# Mutating a minibinder against a Myrtoideae TF-B3 domain-containing protein

The target was a TF-B3 domain-containing protein from Myrtoideae, possibly just one domain of it.

Target sequence: MEKRLTHSDLGHLSRLLIGQDLVKSHFLRWMSEETVRQVESGQGADVIVRDMDTSSEHRLVFVFWASSGSYVLKGGWIKEFVKRRGLATGDEVGIYWEPIASEFHFSLLHRAN

Starting binder: SLTIRVYERDGRLYIEVRASGRRAREYAAFIEQIQQFFKRGKPSEATVRSWQEYARRVERALQ

Modelled complex:
């Protein structure tokens, strides 16, 4: 899926917010049942997010927040991606689940400025 | 079996997949689903190399 980063995705919440429809259509159908259970239970699944631009692996948590009805990548998003890559509001990123390696792939698709 | 070619052309990343067998064809469908996200912006050489390395790993896993 492709997402244009918002101000809140760069804030102190240290999370990338992803819409339910995108997660259901692009990620959950490719994940194992155990991973989906962990994500949707509110416990969260430990996941690897591979940065395809730098060939680096980063450990985050993928979880459904029932209170907001949102899926998020958290647990280091600011440090491991926003600060490390210099991400800014309006930047477009590509995020998809890779089912063979059981990990997310990240790419910076477009700088806003 | 699965063969994946990754290259840059006209400022875009292309991923071409050729598959035989059930598991390889299921993976080819996944690649087709995500290819649309690579139509924007010129990829860096590092990005292209990362995808080429990824392609080799997937080919081995699906041998």
């Amino acid at each position: 899926m492709e997402k244009r980063l918002t101000h809140s995705d760069l804030g102190h919440l240290s999370r990338l917010l992803i819409g339910q429809d995108l997660v259901k259509s692009h990620f959950l159908r490719w994940m194992s049942e155990e991973t989906v259970r962990q994500v949707e239970s509110g416990q969260g699944a430990d996941v690897i997010v591979r940065d395809m631009d730098t060939s680096s692996e980063h450990r985050l948590v993928f979880v459904f927040w029932a209170s907001s009805g949102s899926y998020v990548l958290k647990g280091g998003w600011i440090k491991e991606f926003v600060k490390r890559r210099g991400l800014a509001t309006g930047d477009e990123v590509g995020i998809y689940w890779e089912p063979i390696a059981s990990e997310f792939h990240f790419s910076l698709l477009h700088r806003a400025n | 079996s699965l063969t994946i070619r990754v290259y840059e052309r006209d400022g875009r990343l292309y991923i071409e997949v050729r598959a035989s067998g059930r598991r390889a064809r299921e993976y080819a469908a996944f690649i087709e689903q995500i290819q649309q996200f690579f139509k924007r912006g010129k990829p860096s050489e590092a990005t292209v190399r990362s995808w080429q390395e990824y392609a080799r790993r997937v080919e081995r896993a699906l041998q």

All structures and outcomes here were computed by a structure prediction model, and none has been tested experimentally.

## Helix 2 and the loop before it

The first candidate was A46N, in the binder's helix 2, where alanine only grazed target M52 and D53. Computed binding stayed about level, so the starting design remained the incumbent, the design to beat. Asparagine also brushed target S55, but its amide found no hydrogen-bond partner on the target, which probably left it little to add.

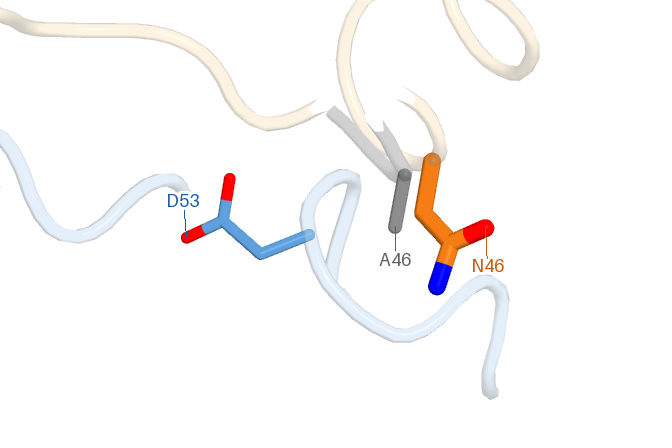
A46N beside target D53, with the old side chain in gray, the new one in orange and target residues in blue. In every panel, a dashed line is a polar contact in that particular model; the text goes by what most predictions agree on, which may be fewer bonds.

R40Y changed an arginine in the binder's loop that formed a salt bridge with target E92. The modelled interaction was essentially unchanged. Tyrosine hydrogen-bonded to E92 and rested against target H110, while binder K39 gained a salt bridge with target E2. The new contacts may simply have offset the lost charge pair.

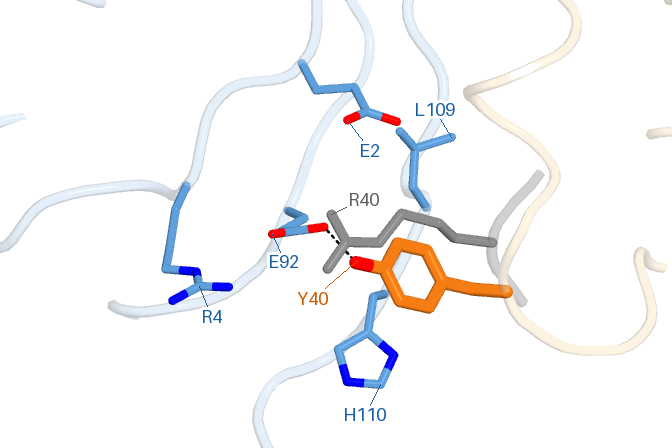
R40Y with target E2, R4, E92, L109 and H110.

At the far end of helix 2, L62P replaced a leucine that lay against target I100. This candidate underperformed in silico. The model could not place it reliably, so there were no new contacts to interpret. Proline lacks the backbone NH that a helix uses for hydrogen bonding, and it may have distorted the last turn while removing a hydrophobic contact.

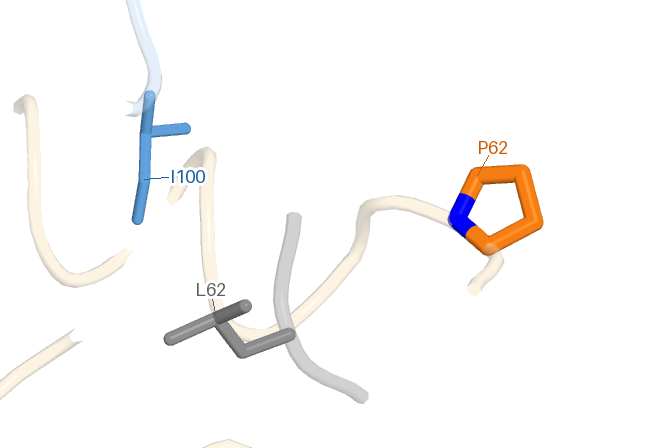
L62P laid onto the earlier design's pose, next to target I100.

## Helix 1 and the loop after it

I34L swapped the helix 1 isoleucine that sat against target Y96 for its isomer. Computed binding hardly moved. Leucine covered the same tyrosine, suggesting that the branching of the side chain mattered little. Elsewhere, binder T47 lost its hydrogen bond to target D53 without an evident net cost.

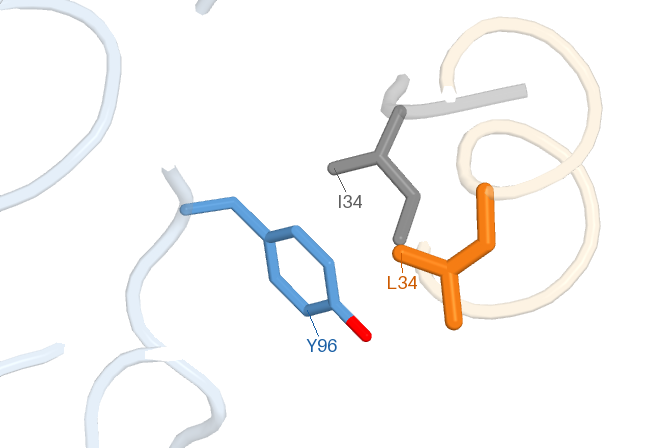
I34L against target Y96.

R40K returned to the binder arginine paired with target E92, this time keeping the positive charge. It performed on a par with the incumbent in silico. The shorter lysine made no salt bridge and only skimmed target L109. Together with R40Y, this suggested that the E92 charge pair was dispensable.

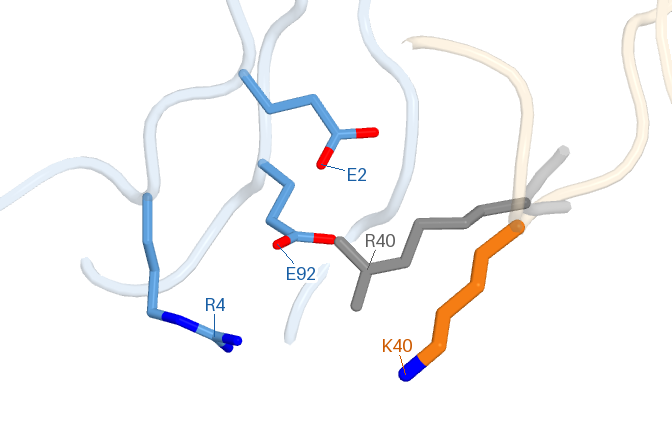
R40K with target E2, R4 and E92.

F30I removed a helix 1 phenylalanine that nestled against target W30, W97 and P99. The modelled interaction came out about as strong as before, and the starting design stayed in place. Isoleucine retained only the W30 contact. The contacts did not explain why giving up the rest cost so little.

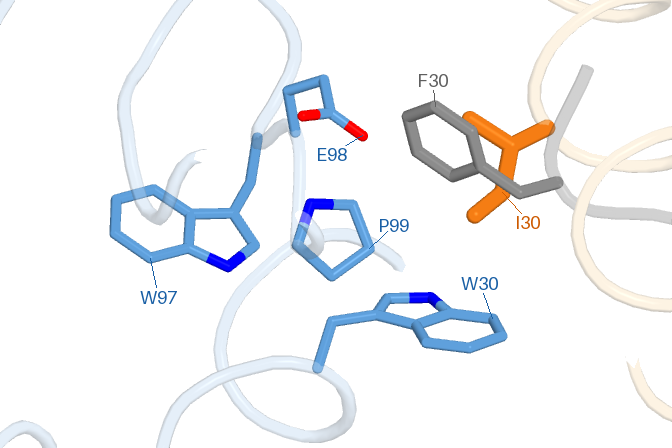
F30I among target W30, W97, E98 and P99.

## Helix 2 along target E98 and I100

Y54H altered a binder tyrosine that hydrogen-bonded to target E98 and packed against both E98 and H105. Computed binding went up sharply, and this candidate became the incumbent. Histidine kept the packing but lacked the hydrogen bond, while over on helix 1, binder Q33 gained a hydrogen bond to the backbone of target S25. One plausible reading is that the smaller ring let both helices settle more closely onto the target.

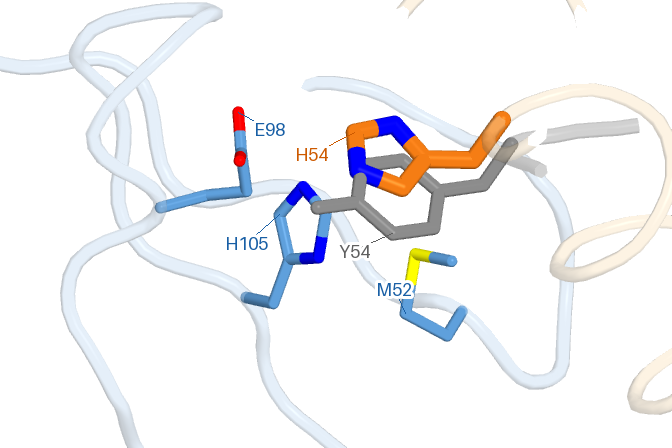
Y54H with target M52, E98 and H105.

Two turns along, A61V enlarged a binder alanine that had only slight contact with target I100. The candidate neither outperformed nor underperformed the incumbent in silico. Valine did pack against I100, but binder Y27, V58 and L62 had surrounded that residue from the start, so another hydrophobic neighbor may have been redundant.

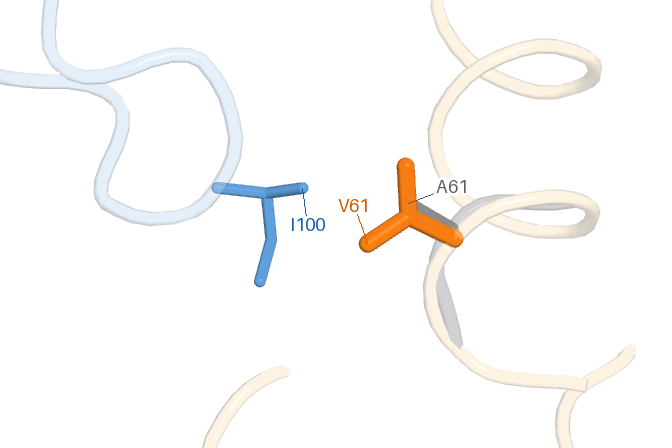
A61V next to target I100.

## The face around target W30 and Y96

F30L was made on the Y54H background, where the binder's phenylalanine touched target W30 and the whole stretch from Y96 to P99. The modelled interaction got much weaker. Leucine held only P99, and binder Q33 lost its hydrogen bonds to target W30 and the S25 backbone. New contacts from binder F38 to target S107, R40 to H110 and H54 to E98 did not compensate.

The flat ring had probably been seating this part of helix 1. Since F30I had been tolerated in the starting design, the ring may have mattered more after Y54H, or isoleucine may fit better than leucine. These candidates could not separate the two ideas.

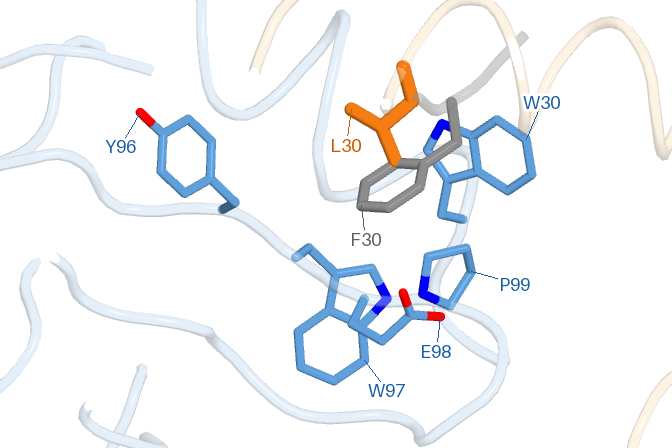
F30L among target W30, Y96, W97, E98 and P99.

F37A cut back a helix 1 phenylalanine that leaned on target M1 and E2. It underperformed badly in silico, and no dependable binding pose emerged. A lone methyl group presumably could not reach the target's strands, leaving this end of the helix unsupported.

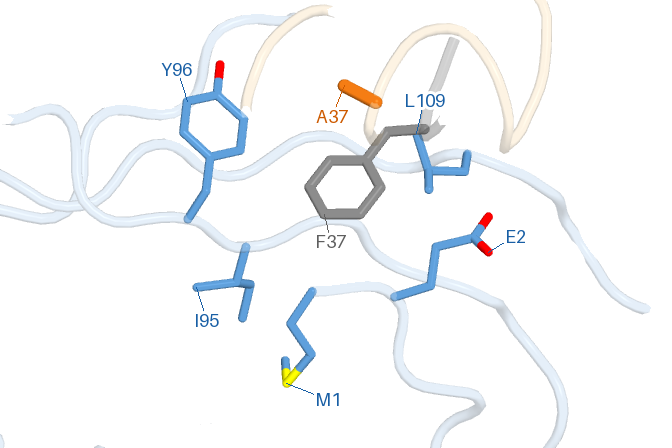
F37A laid onto the earlier design's pose, with target M1, E2, I95, Y96 and L109.

In helix 2, W51H replaced a tryptophan that contacted target M52 and Y96. Computed binding rose, so the new incumbent carried Y54H/W51H. Histidine still packed against M52, though no longer against Y96, and binder H54 formed a hydrogen bond to target E98. Less bulk may have let the helix sit better. The hydrogen bond alone was an unconvincing explanation, because it had also appeared with F30L.

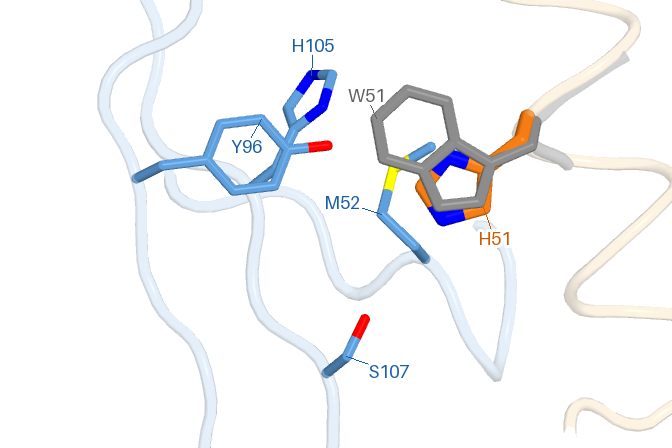
W51H with target M52, Y96, H105 and S107.

A29E put a charge on helix 1, where alanine just brushed target W30. There was no appreciable change in the modelled interaction. Glutamate made equally faint contact with W30, and its carboxylate probably faced solvent.

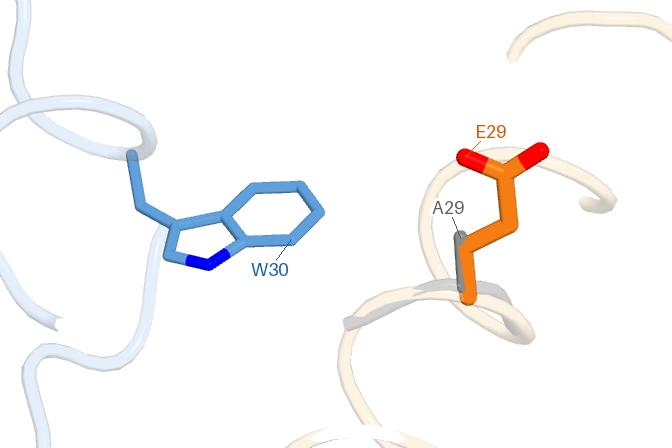
A29E near target W30.

F30H tried a polar ring in place of the binder phenylalanine spanning target W30 and Y96 to P99. Computed binding went down steeply. Histidine hydrogen-bonded to W30 and the W97 backbone and still packed against W30 and P99, but it lost Y96 and E98, and binder Q33 no longer hydrogen-bonded to W30. Burying a polar group means stripping away its water, and here the new bonds apparently did not repay that cost and the lost packing.

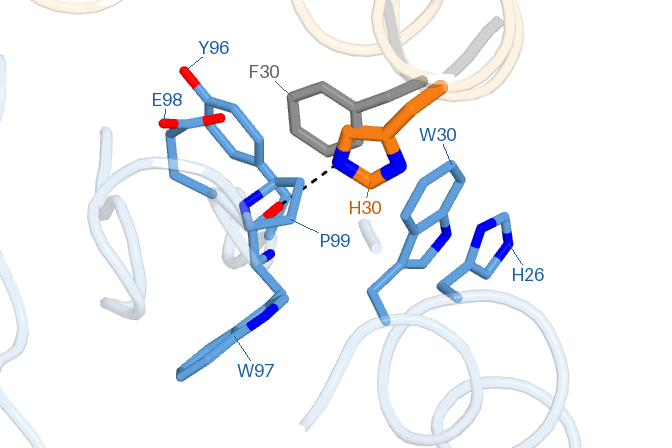
F30H among target H26, W30, Y96, W97, E98 and P99.

F37M revisited the binder phenylalanine that by then touched target M1, E2 and Y96. This candidate outperformed the incumbent in silico and replaced it, giving Y54H/W51H/F37M. Methionine left M1, kept E2 and Y96, and reached G94 and L109. Binder S50 gained a hydrogen bond to target S55, while binder F38 lost its packing on Y96 and R40 lost a salt bridge to E2.

Glycine has no side chain, so target G94 likely left a hollow that flexible methionine could enter more easily than a rigid ring. Alanine would have been too short to fill it.

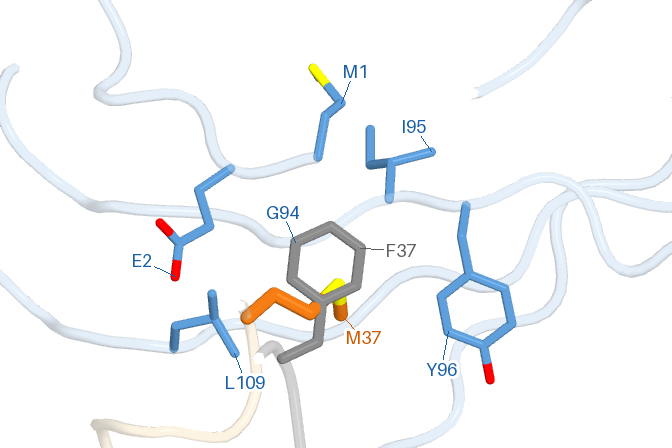
F37M with target M1, E2, G94, I95, Y96 and L109.

I34V shortened the binder isoleucine resting on target Y96. Computed binding held steady, and the mutation was not kept. Valine maintained the contact, and binder F38 came to pack against target Y96 and L109, perhaps making up for the missing carbon. As with I34L, a medium-sized aliphatic residue seemed sufficient.

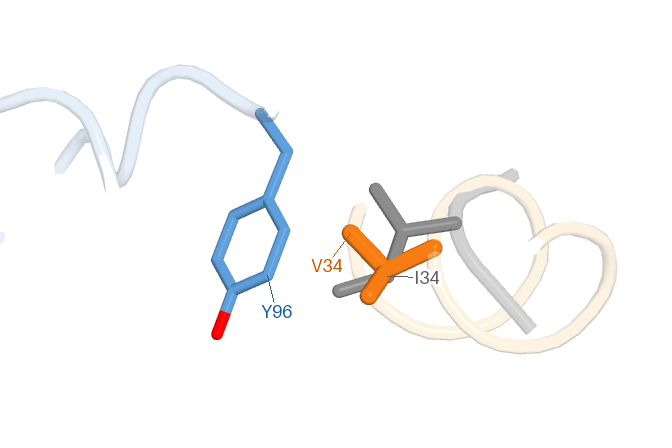
I34V against target Y96.

F30H was then tested with F37M present, the binder's phenylalanine still covering target W30 and Y96 to P99. The modelled interaction got weaker, though less dramatically than before. Histidine made the same hydrogen bonds to W30 and the W97 backbone, and again gave up Y96 and E98. Binder F38 gained packing on Y96, and R40 regained its salt bridge to target E2. Those contacts may have softened the loss, but the site still appeared to prefer a nonpolar ring to a polar one.

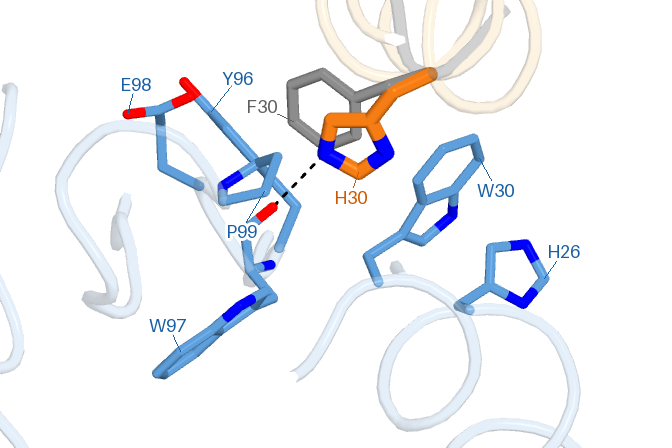
F30H on the F37M background, with target H26, W30, Y96, W97, E98 and P99.

## The rim at target S55 and L109

S50N changed a helix 2 serine that lay against target M52 and hydrogen-bonded to both its backbone and S55. The candidate roughly tied with the incumbent in silico. Asparagine preserved the backbone bond and M52 packing but merely rested against S55, suggesting that the S55 hydrogen bond was optional.

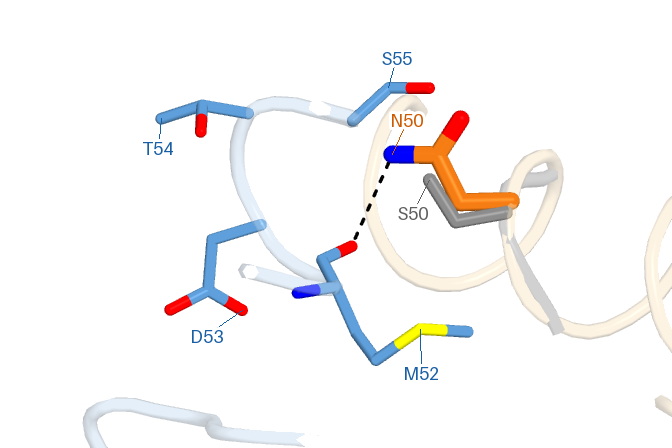
S50N with target M52, D53, T54 and S55.

A46F placed a large ring where the binder's alanine scarcely met target M52 and D53. Computed binding fell a long way. Phenylalanine pressed against target D53, T54 and S55, and binder S50 lost its hydrogen bond to S55. S50N had lost that bond harmlessly, so a likelier cause was a bulky hydrophobic group crowding a polar surface that had accepted the smaller asparagine.

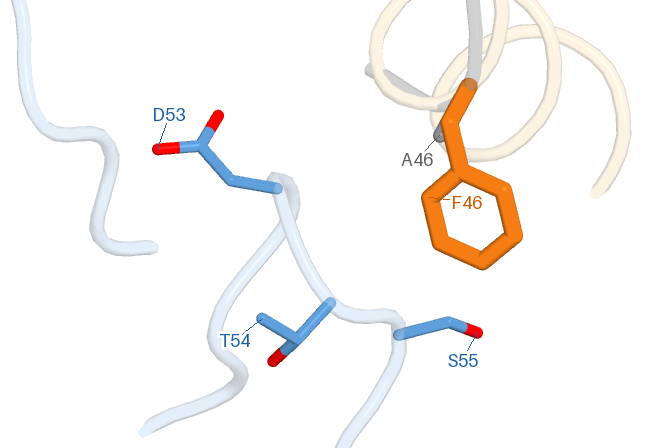
A46F against target D53, T54 and S55.

F38Y added a hydroxyl to a helix 1 phenylalanine that was only lightly touching target Y96. The modelled interaction remained much the same, and the incumbent stood. Tyrosine packed against target L109 but made no hydrogen bond to the target, so the hydroxyl probably contributed little.

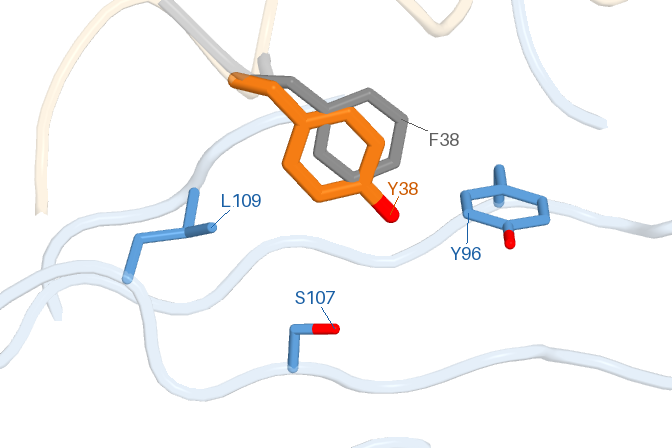
F38Y with target Y96, S107 and L109.

## What the predictions favor at this site

The best design overall was F37M/W51H/Y54H. It far outperformed the starting binder in silico, and its interface was predicted with confidence.

Final binder: SLTIRVYERDGRLYIEVRASGRRAREYAAFIEQIQQMFKRGKPSEATVRSHQEHARRVERALQ

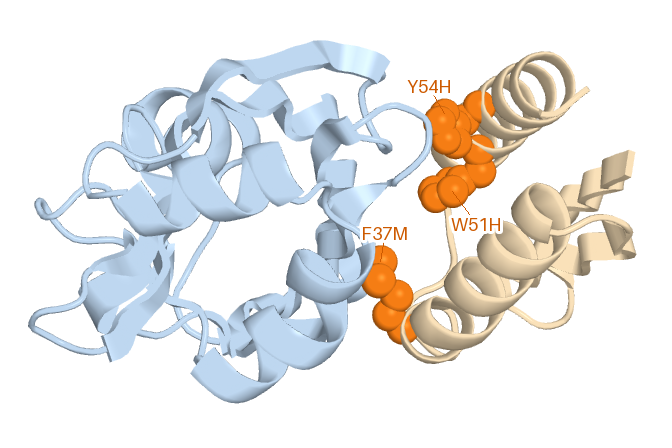
The final complex, with the target in pale blue, the binder in pale orange and the side chains that differ from the start as orange spheres.

On helix 1, the predictions favor phenylalanine at binder position 30, against target W30 and Y96 to P99, and a long, flexible hydrophobic residue at 37, over target G94 and L109. Position 34 needs only a medium aliphatic side chain on target Y96. Binder Y27 hydrogen-bonded to target E98, and Q33 to W30 and the S25 backbone, but neither was mutated, so their importance is inferred.

On helix 2, the predictions favor compact histidines over larger aromatics at 51 and 54. In the final model, these hydrogen-bonded to target Y96 and E98, respectively. Binder position 50 accepts serine or asparagine bonded to the target's M52 backbone, while V58 and L62 supply hydrophobic cover for target I100.

The substitutions tried at binder positions 29, 38, 40 and 61 made little predicted difference, even when they added contacts. The changes to avoid, by these predictions, are leucine or histidine at 30, truncation to alanine at 37, a bulky hydrophobic ring at 46 and proline at 62.